# Tuning a helical minibinder against a PadR family regulator

The target is a bacterial PadR family transcriptional regulator: MLEVHMPADALPKLTPEQAEMLVLSVLAEGPSYGYAISKSVAARSGGMFSMGPAKLYPMLARLEKQGLISPSWEVVRAEGAGEGSTGRRRKWYTLSDRGRHRLGQHVAAHRRFTSLIDSFIAPREGLPA

The starting design is a 63-residue minibinder: EYDDFKELFSDEEFQEFKRINAGLEELWEEADQDPDATDEEIAALEEIADEFFDRFAEYFDNQ

In silico complex, binder last:
């Protein structure tokens, strides 16, 4: 049996534009928060992409500053602890209308680029196995 | 990755950034693998990350 391991020649790395597109795509499905966004990217990519705090949180701050996502806060506390506990604040993000437009621009640019590349590497016709 | 940010920091700032970020990543990994981790515990990690990177926001504005 061939041992399965991660290829030494690398997992793909996202460009800054690709990373932003993935984060905005997650938020297009509904409001979310930093830890959940990180988990969603890892899960949906089968572990191929990882967005740790050092990559994710500066991006979220930039997207917020640009008006592409809007913050809101929720109090999070353990059940049954609410009266004596202050709980924690959780910062949620919602994709704004401007953010939806930016995501559309990313998706369109990505698809144009992919189509260009495919035009150079399209399989030759009439060569079945 | 972190090395892309090295030029934005003094040596001391970069060592502090690396140390805190490594600790935060370890805690995030620990919480991810712990089925008993509560939402409050996870939210505490989120607050730390938000506050920590807010301290360095000016260094990331040029990214």
């Amino acid at each position: 049996m061939l041992e399965v391991h991660m290829p030494a020649d690398a997992l793909p790395k996202l460009t800054p534009e690709q990373a932003e597109m993935l984060v905005l795509s997650v938020l297009a499905e509904g409001p979310s928060y930093g830890y959940a966004i990180s988990k969603s990217v890892a899960a949906r990519s089968g572990g191929m992409f990882s967005m740790g705090p050092a990559k994710l949180y500066p991006m979220l701050a930039r997207l917020e500053k640009q008006g592409l996502i809007s913050p809101s806060w929720e109090v999070v506390r353990a059940e049954g602890a609410g009266e004596g506990s202050t709980g924690r604040r959780r910062k949620w993000y919602t994709l704004s209308d401007r953010g939806r437009h930016r995501l559309g621009q990313h998706v369109a640019a990505h698809r144009r680029f992919t189509s260009l590349i495919d035009s150079f590497i399209a399989p030759r016709e009439g060569l079945p196995a | 990755e972190y090395d892309d940010f090295k030029e934005l920091f003094s040596d001391e700032e970069f060592q502090e950034f690396k140390r805190i970020n490594a600790g935060l990543e370890e805690l995030w990994e620990e919480a991810d693998q712990d089925p008993d981790a509560t939402d409050e515990e996870i939210a505490a990690l989120e607050e730390i990350a938000d506050e920590f990177f807010d301290r360095f926001a000016e260094y990331f504005d040029n990214q």

The site has a helical part, including target Y35, K39 and the stretch from P53 to K65, and a part built on strands, including target V76, R88, R90 and K91. Helix 2 of the binder lies against target Y35 and P53, while helix 3 runs from the strands across target Y57 toward K65.

All structures and effects here come from computation, with outcomes judged by scoring modelled interfaces rather than by experiment. Each variant is made from the parent sequence, meaning the best design so far. Residues belong to the binder unless marked as the target's.

## Helix 3, from the strands to target P58

The first variant combines E40Y and F60L, and it outperforms the starting design in silico. E40 lies against target R77 and R88 and hydrogen-bonds to the backbone of target A78. Tyrosine gives up that bond but spreads over target V76, R77, A78 and R88. At the other end of the helix, L60 loses the phenylalanine's contact with target P58. The broader packing at position 40 is the likelier source of the gain, though neither mutation is tested alone. Both enter the parent sequence.

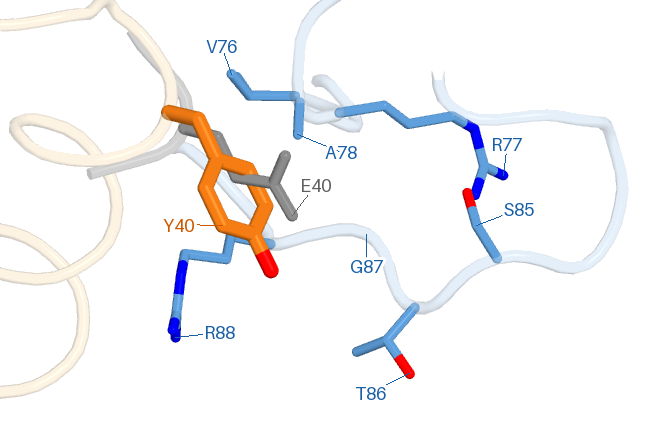
E40Y beside target V76, R77, A78 and R88, with the old side chain gray, the new one orange and target residues blue. Each close-up shows one of several predicted models, with close polar atoms joined by dashes; the text follows the consensus of the predictions, so the two can differ.

A49F with F53Y is predicted to impair binding. Position 49 touches target Y57 as either alanine or phenylalanine, so the ring finds no new partner. F53 covers target P53, A54, Y57 and P58, whereas Y53 reaches only target A61. Either the added hydroxyl or the bulk one turn away may displace the ring from this largely nonpolar patch.

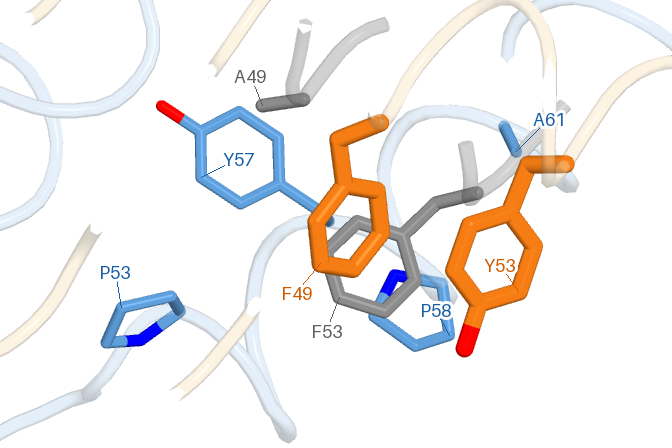
F53Y and A49F near target P53, Y57, P58 and A61, with the old binder laid onto the new pose.

The combination of E1I, E46D and E47M is inferior by the score. Position 1 has little contact to lose. The shorter D46 gives up a salt bridge to target R90, although it hydrogen-bonds to target Y57 and the Y35 backbone. M47 still rests on target R88 but loses both the salt bridge to it and a bond to the target's R89 backbone. Poorer pairing with these arginines is a plausible cost.

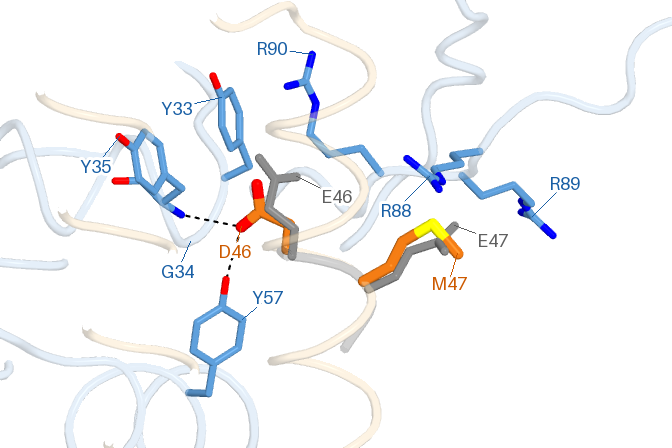
E46D and E47M among target Y35, Y57, R88, R89 and R90.

## Helix 2 and target Y35

E25K with W28Y is predicted to be harmless, scoring about level with the parent sequence, which is kept. Position 25 leans on target P53 with either charge. Y28 preserves the tryptophan's contacts with target Y35, S38, P53 and Y57 and adds a hydrogen bond to the last, while D32 loses its backbone bond to target Y35. Another large aromatic can apparently fill this space.

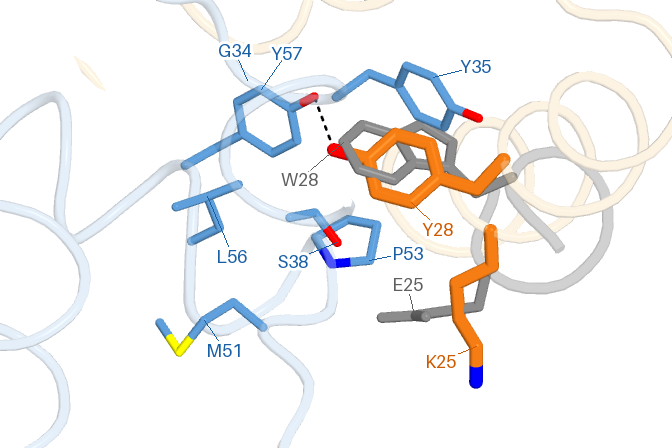
W28Y and E25K with target Y35, S38, P53 and Y57.

Pairing D32W with A43E gives a variant that underperforms badly in silico, and it cannot be placed reliably on the target. In the parent sequence, D32 pairs with target K39 and bonds through its backbone to target Y35, while A43 sits against target V76 and R88. Losing the acid or crowding the alanine's space could each be responsible.

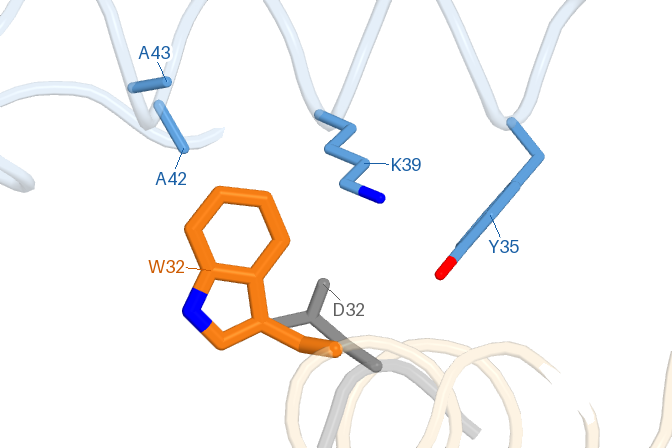
D32W near target Y35 and K39.

W28D with Q33T is predicted to be very harmful, again leaving no trustworthy model of the complex. Q33 has no lasting contact, so suspicion falls on position 28. A small, charged aspartate is a poor substitute for an indole spanning target Y35, S38, P53 and Y57.

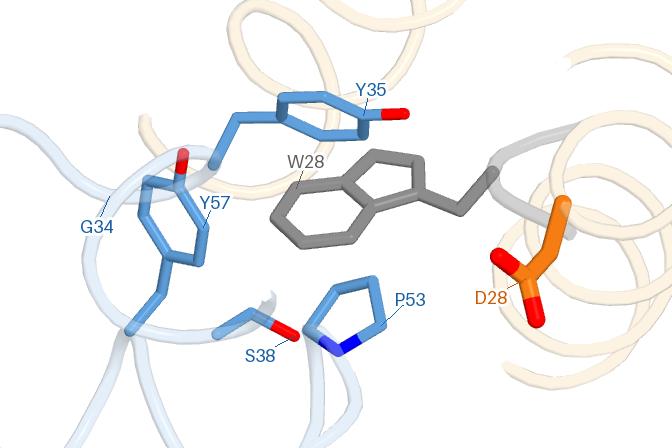
W28D against target Y35, S38, P53 and Y57, with the variant laid onto the earlier design's pose.

## Helix 1 and the middle of helix 3

Together, Y2L, F5Y and D50N are predicted to improve binding. Neither Y2 nor F5 holds a steady contact in the parent sequence. L2 now grazes target A54, and Y5 both rests on it and hydrogen-bonds to its backbone, a natural use of the new hydroxyl. N50 trades the aspartate's contact with target Y57 and salt bridge to K91 for simple packing against that lysine, and E46 loses its salt bridge to target R90. The new foothold for helix 1 may outweigh those losses. All three mutations are carried forward.

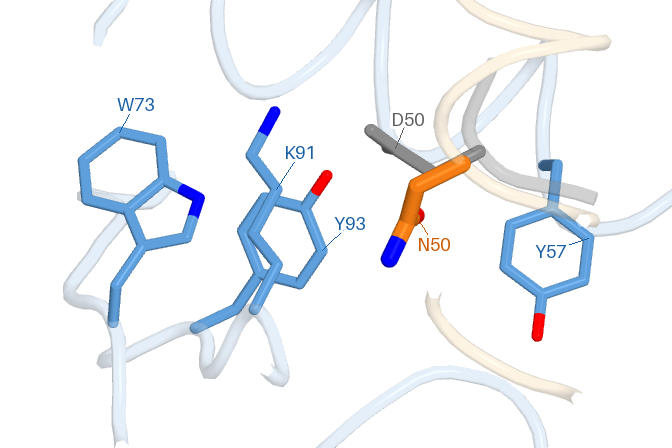
D50N among target Y57, W73, K91 and Y93.

Y40F with E46L is far inferior by the score, and no dependable binding mode emerges. Phenylalanine lacks the hydroxyl with which Y40 can bond to target R88. Leucine probably costs more, because E46 hydrogen-bonds to target Y57 and to the backbone of target G34 and Y35. Those two begin a helix, where exposed amide groups suit a carboxylate.

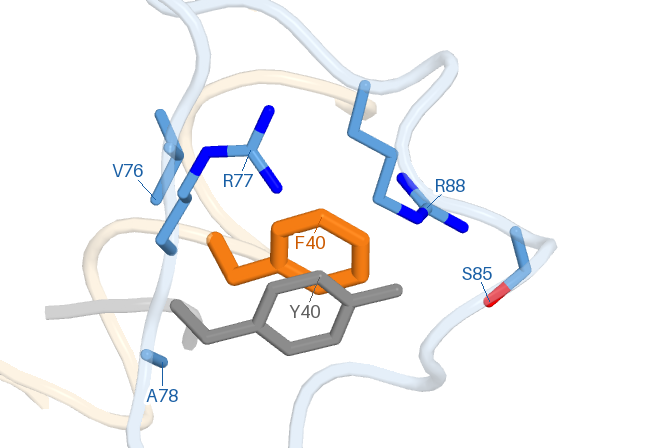
Y40F beside target V76, R77, A78 and R88.

L2M with E46W is predicted to impair binding severely, and the binder's placement becomes uncertain. L2 only brushes target A54, which points to position 46. Tryptophan cannot accept the glutamate's hydrogen bonds and may be too large for the space by target Y33, G34 and R90.

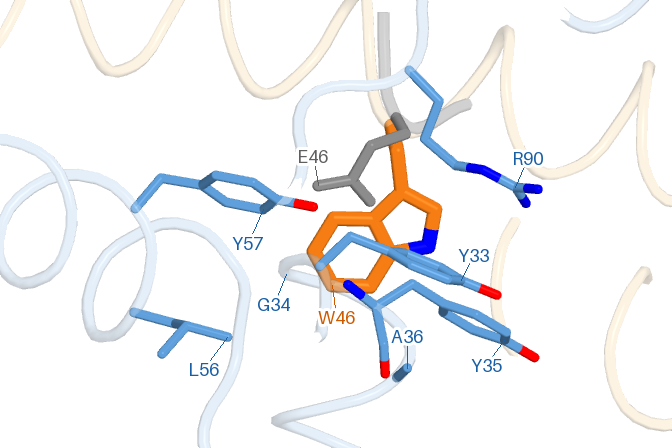
E46W near target Y33, G34, Y35, Y57 and R90, with the variant laid onto the earlier design's pose.

The variant carrying A43L, E47L and F53M underperforms by a wide margin in silico. L43 adds target R88 to its contacts, but L47 loses the salt bridge to that arginine and hardly reaches it. M53 keeps target Y57 and P58 while letting go of P53 and A54, and Y5 also stops packing against target A54. The added hydrocarbon seems a poor exchange for a charge pair and a broad ring.

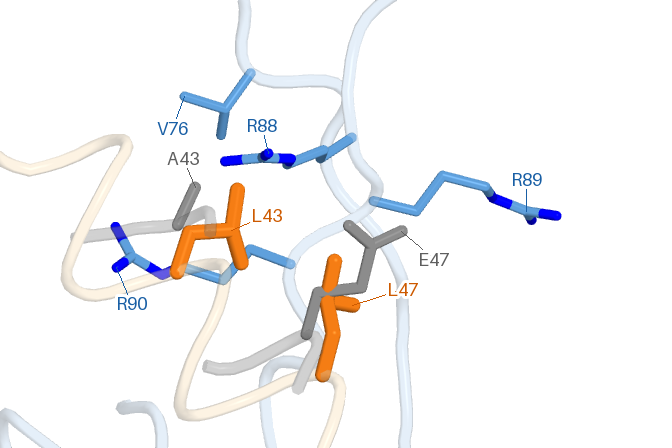
A43L and E47L facing target V76, R88, R89 and R90.

Y5L with E46A is predicted to be strongly harmful and yields no convincing complex. Leucine cannot make the tyrosine's bond to the target's A54 backbone, and alanine removes the whole carboxylate network. Since alanine is small, crowding alone is unlikely to explain the results at position 46.

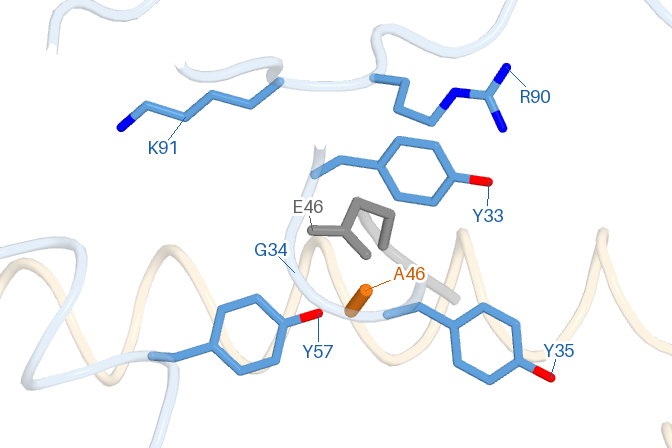
E46A near target G34, Y35, Y57 and R90, with the variant laid onto the earlier design's pose.

E46K with E58Q also falls far below the parent sequence by the score, without a reliable placement. E58 has no persistent partner at this stage. Lysine at 46 would bring positive charge up to backbone amides and target R90, a likely mismatch.

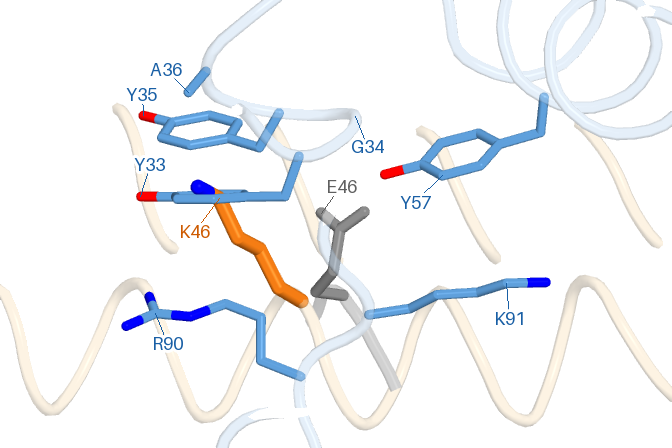
E46K near target G34, Y35, R90 and K91, with the variant laid onto the earlier design's pose.

## Between target Y35 and R88

W28F, A44E and E46V together underperform heavily in silico. F28 keeps target Y35 and P53 but no longer reaches S38, G52 or Y57. V46 touches target Y33 and R90 with none of the glutamate's hydrogen bonds, and Y5 comes away from target A54. E44 does gain a salt bridge to target R88, but that evidently cannot compensate.

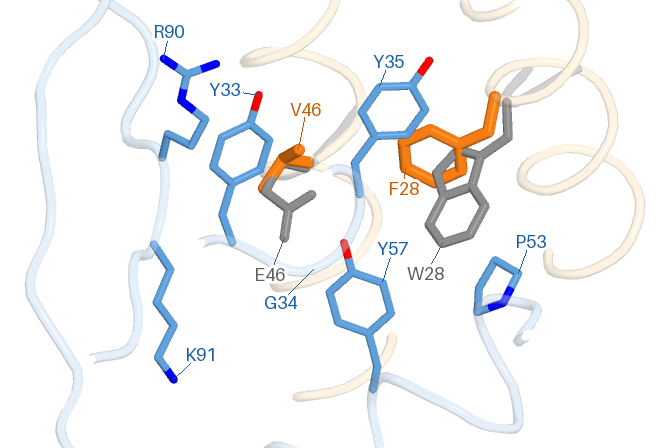
W28F and E46V with target Y33, Y35, P53, Y57 and R90.

D32E, I42K and A44K are predicted to impair binding greatly. The longer E32 bonds to target Y35 through its backbone but loses the salt bridge to target K39. K42 abandons the isoleucine's packing against target Y33 and Y35, and K44 places its charge close to target R88. Lysines probably suit this arginine-rich surface poorly, though the three effects cannot be separated.

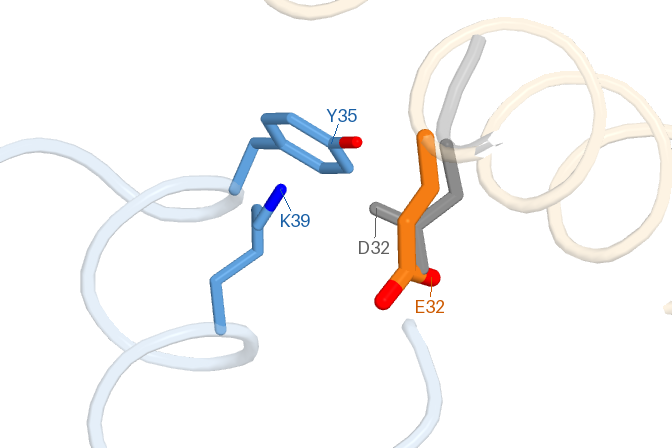
D32E beside target Y35 and K39.

## Along the target helix from P53 to K65

A57K with L60F is superior by the score, and both join the parent sequence. Restoring phenylalanine at 60 recovers the contact with target P58, and aromatic rings generally sit well against proline. A57 only skims target A61, and K57 has no steady partner in this model. The contacts therefore favor F60 as the explanation, without isolating it.

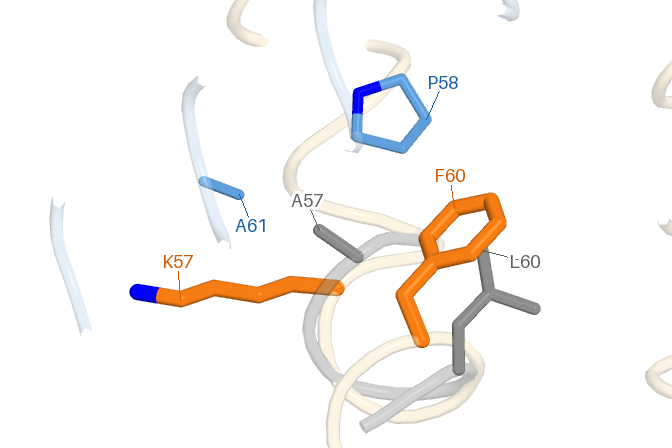
L60F and A57K near target P58 and A61.

N21V, alone on helix 2, is predicted to be helpful and is kept. Asparagine touches target A54 and hydrogen-bonds to its backbone, whereas valine retains only the packing. A compact nonpolar side chain may match the alanine methyl better and cost less to remove from water. Contacts also shift elsewhere: Y5 reaches target P58 and N50 reaches target W73, while D32 loses its salt bridge to target K39.

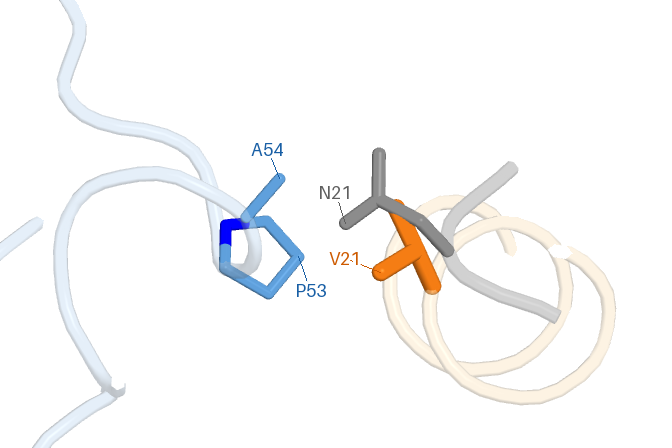
N21V beside target P53 and A54.

A49Y with E58Y is predicted to be highly harmful. Y49 adds target P53 to its contact with Y57, but L24 and E25 lose that proline and Y5 loses its backbone bond, suggesting that the ring intrudes on its neighbors. E58, which by now forms a salt bridge with target K65, gives way to a tyrosine with no stable contact.

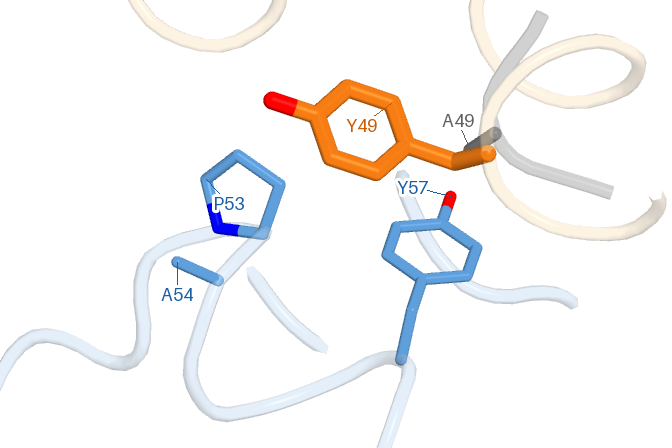
A49Y among target P53, A54 and Y57.

L2R with V21Q underperforms sharply in silico. R2 loses the leucine's faint contact with target A54. Q21 still touches that alanine, but Y5 loses its bond there and its contact with target P58, and W28 loses target G52. A longer polar residue at 21 may disturb the close fit, although the arginine could contribute.

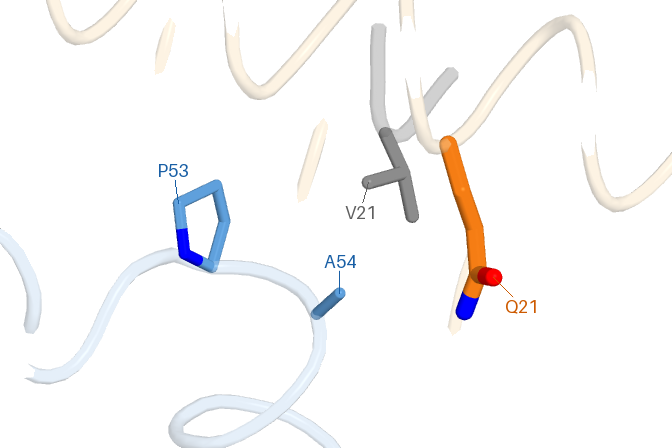
V21Q next to target P53 and A54.

## The interface as a whole

The best design, far superior to the start by the score, is: ELDDYKELFSDEEFQEFKRIVAGLEELWEEADQDPDATDYEIAALEEIANEFFDRFKEYFDNQ

It carries Y2L, F5Y, N21V, E40Y, D50N and A57K, with F60 restored. Its interface is confidently modelled, and here K57 pairs with target E64, while N50 bonds to the target's K91 backbone.

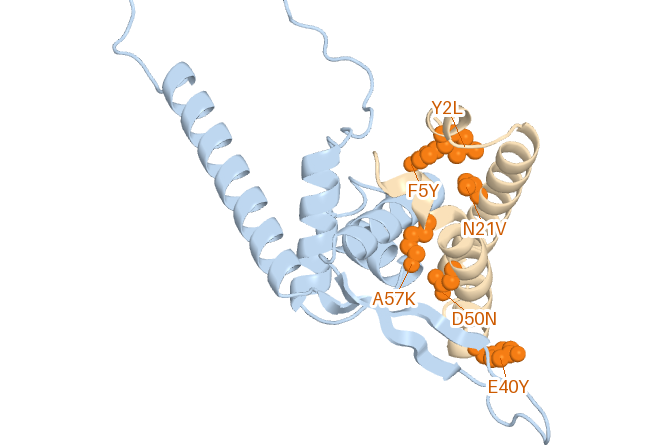
The whole final complex, with the target pale blue, the binder pale orange and side chains that differ from the start as orange spheres.

The predictions favor glutamate at 46, accepting hydrogen bonds from target Y57 and the backbone around Y35. Every variant replacing it fares worse, the one with aspartate least so, although all carry other mutations. They also favor tryptophan or perhaps tyrosine at 28, phenylalanines at 53 and 60 around target P58, and tyrosine at 40 across target V76 to A78. Target A54 appears best served by valine at 21 and a hydrogen-bonding tyrosine at 5.

Around this core, the models favor acids at 39, 47, 58 and 61, facing target R90, R88 and K65, with aspartate at 32 and isoleucine at 42 beside target Y35. With the caution due to combined mutations, they argue against enlarging A43 or A49, placing lysines near the target's arginines, or giving up the ring at 28 or the carboxylate at 46.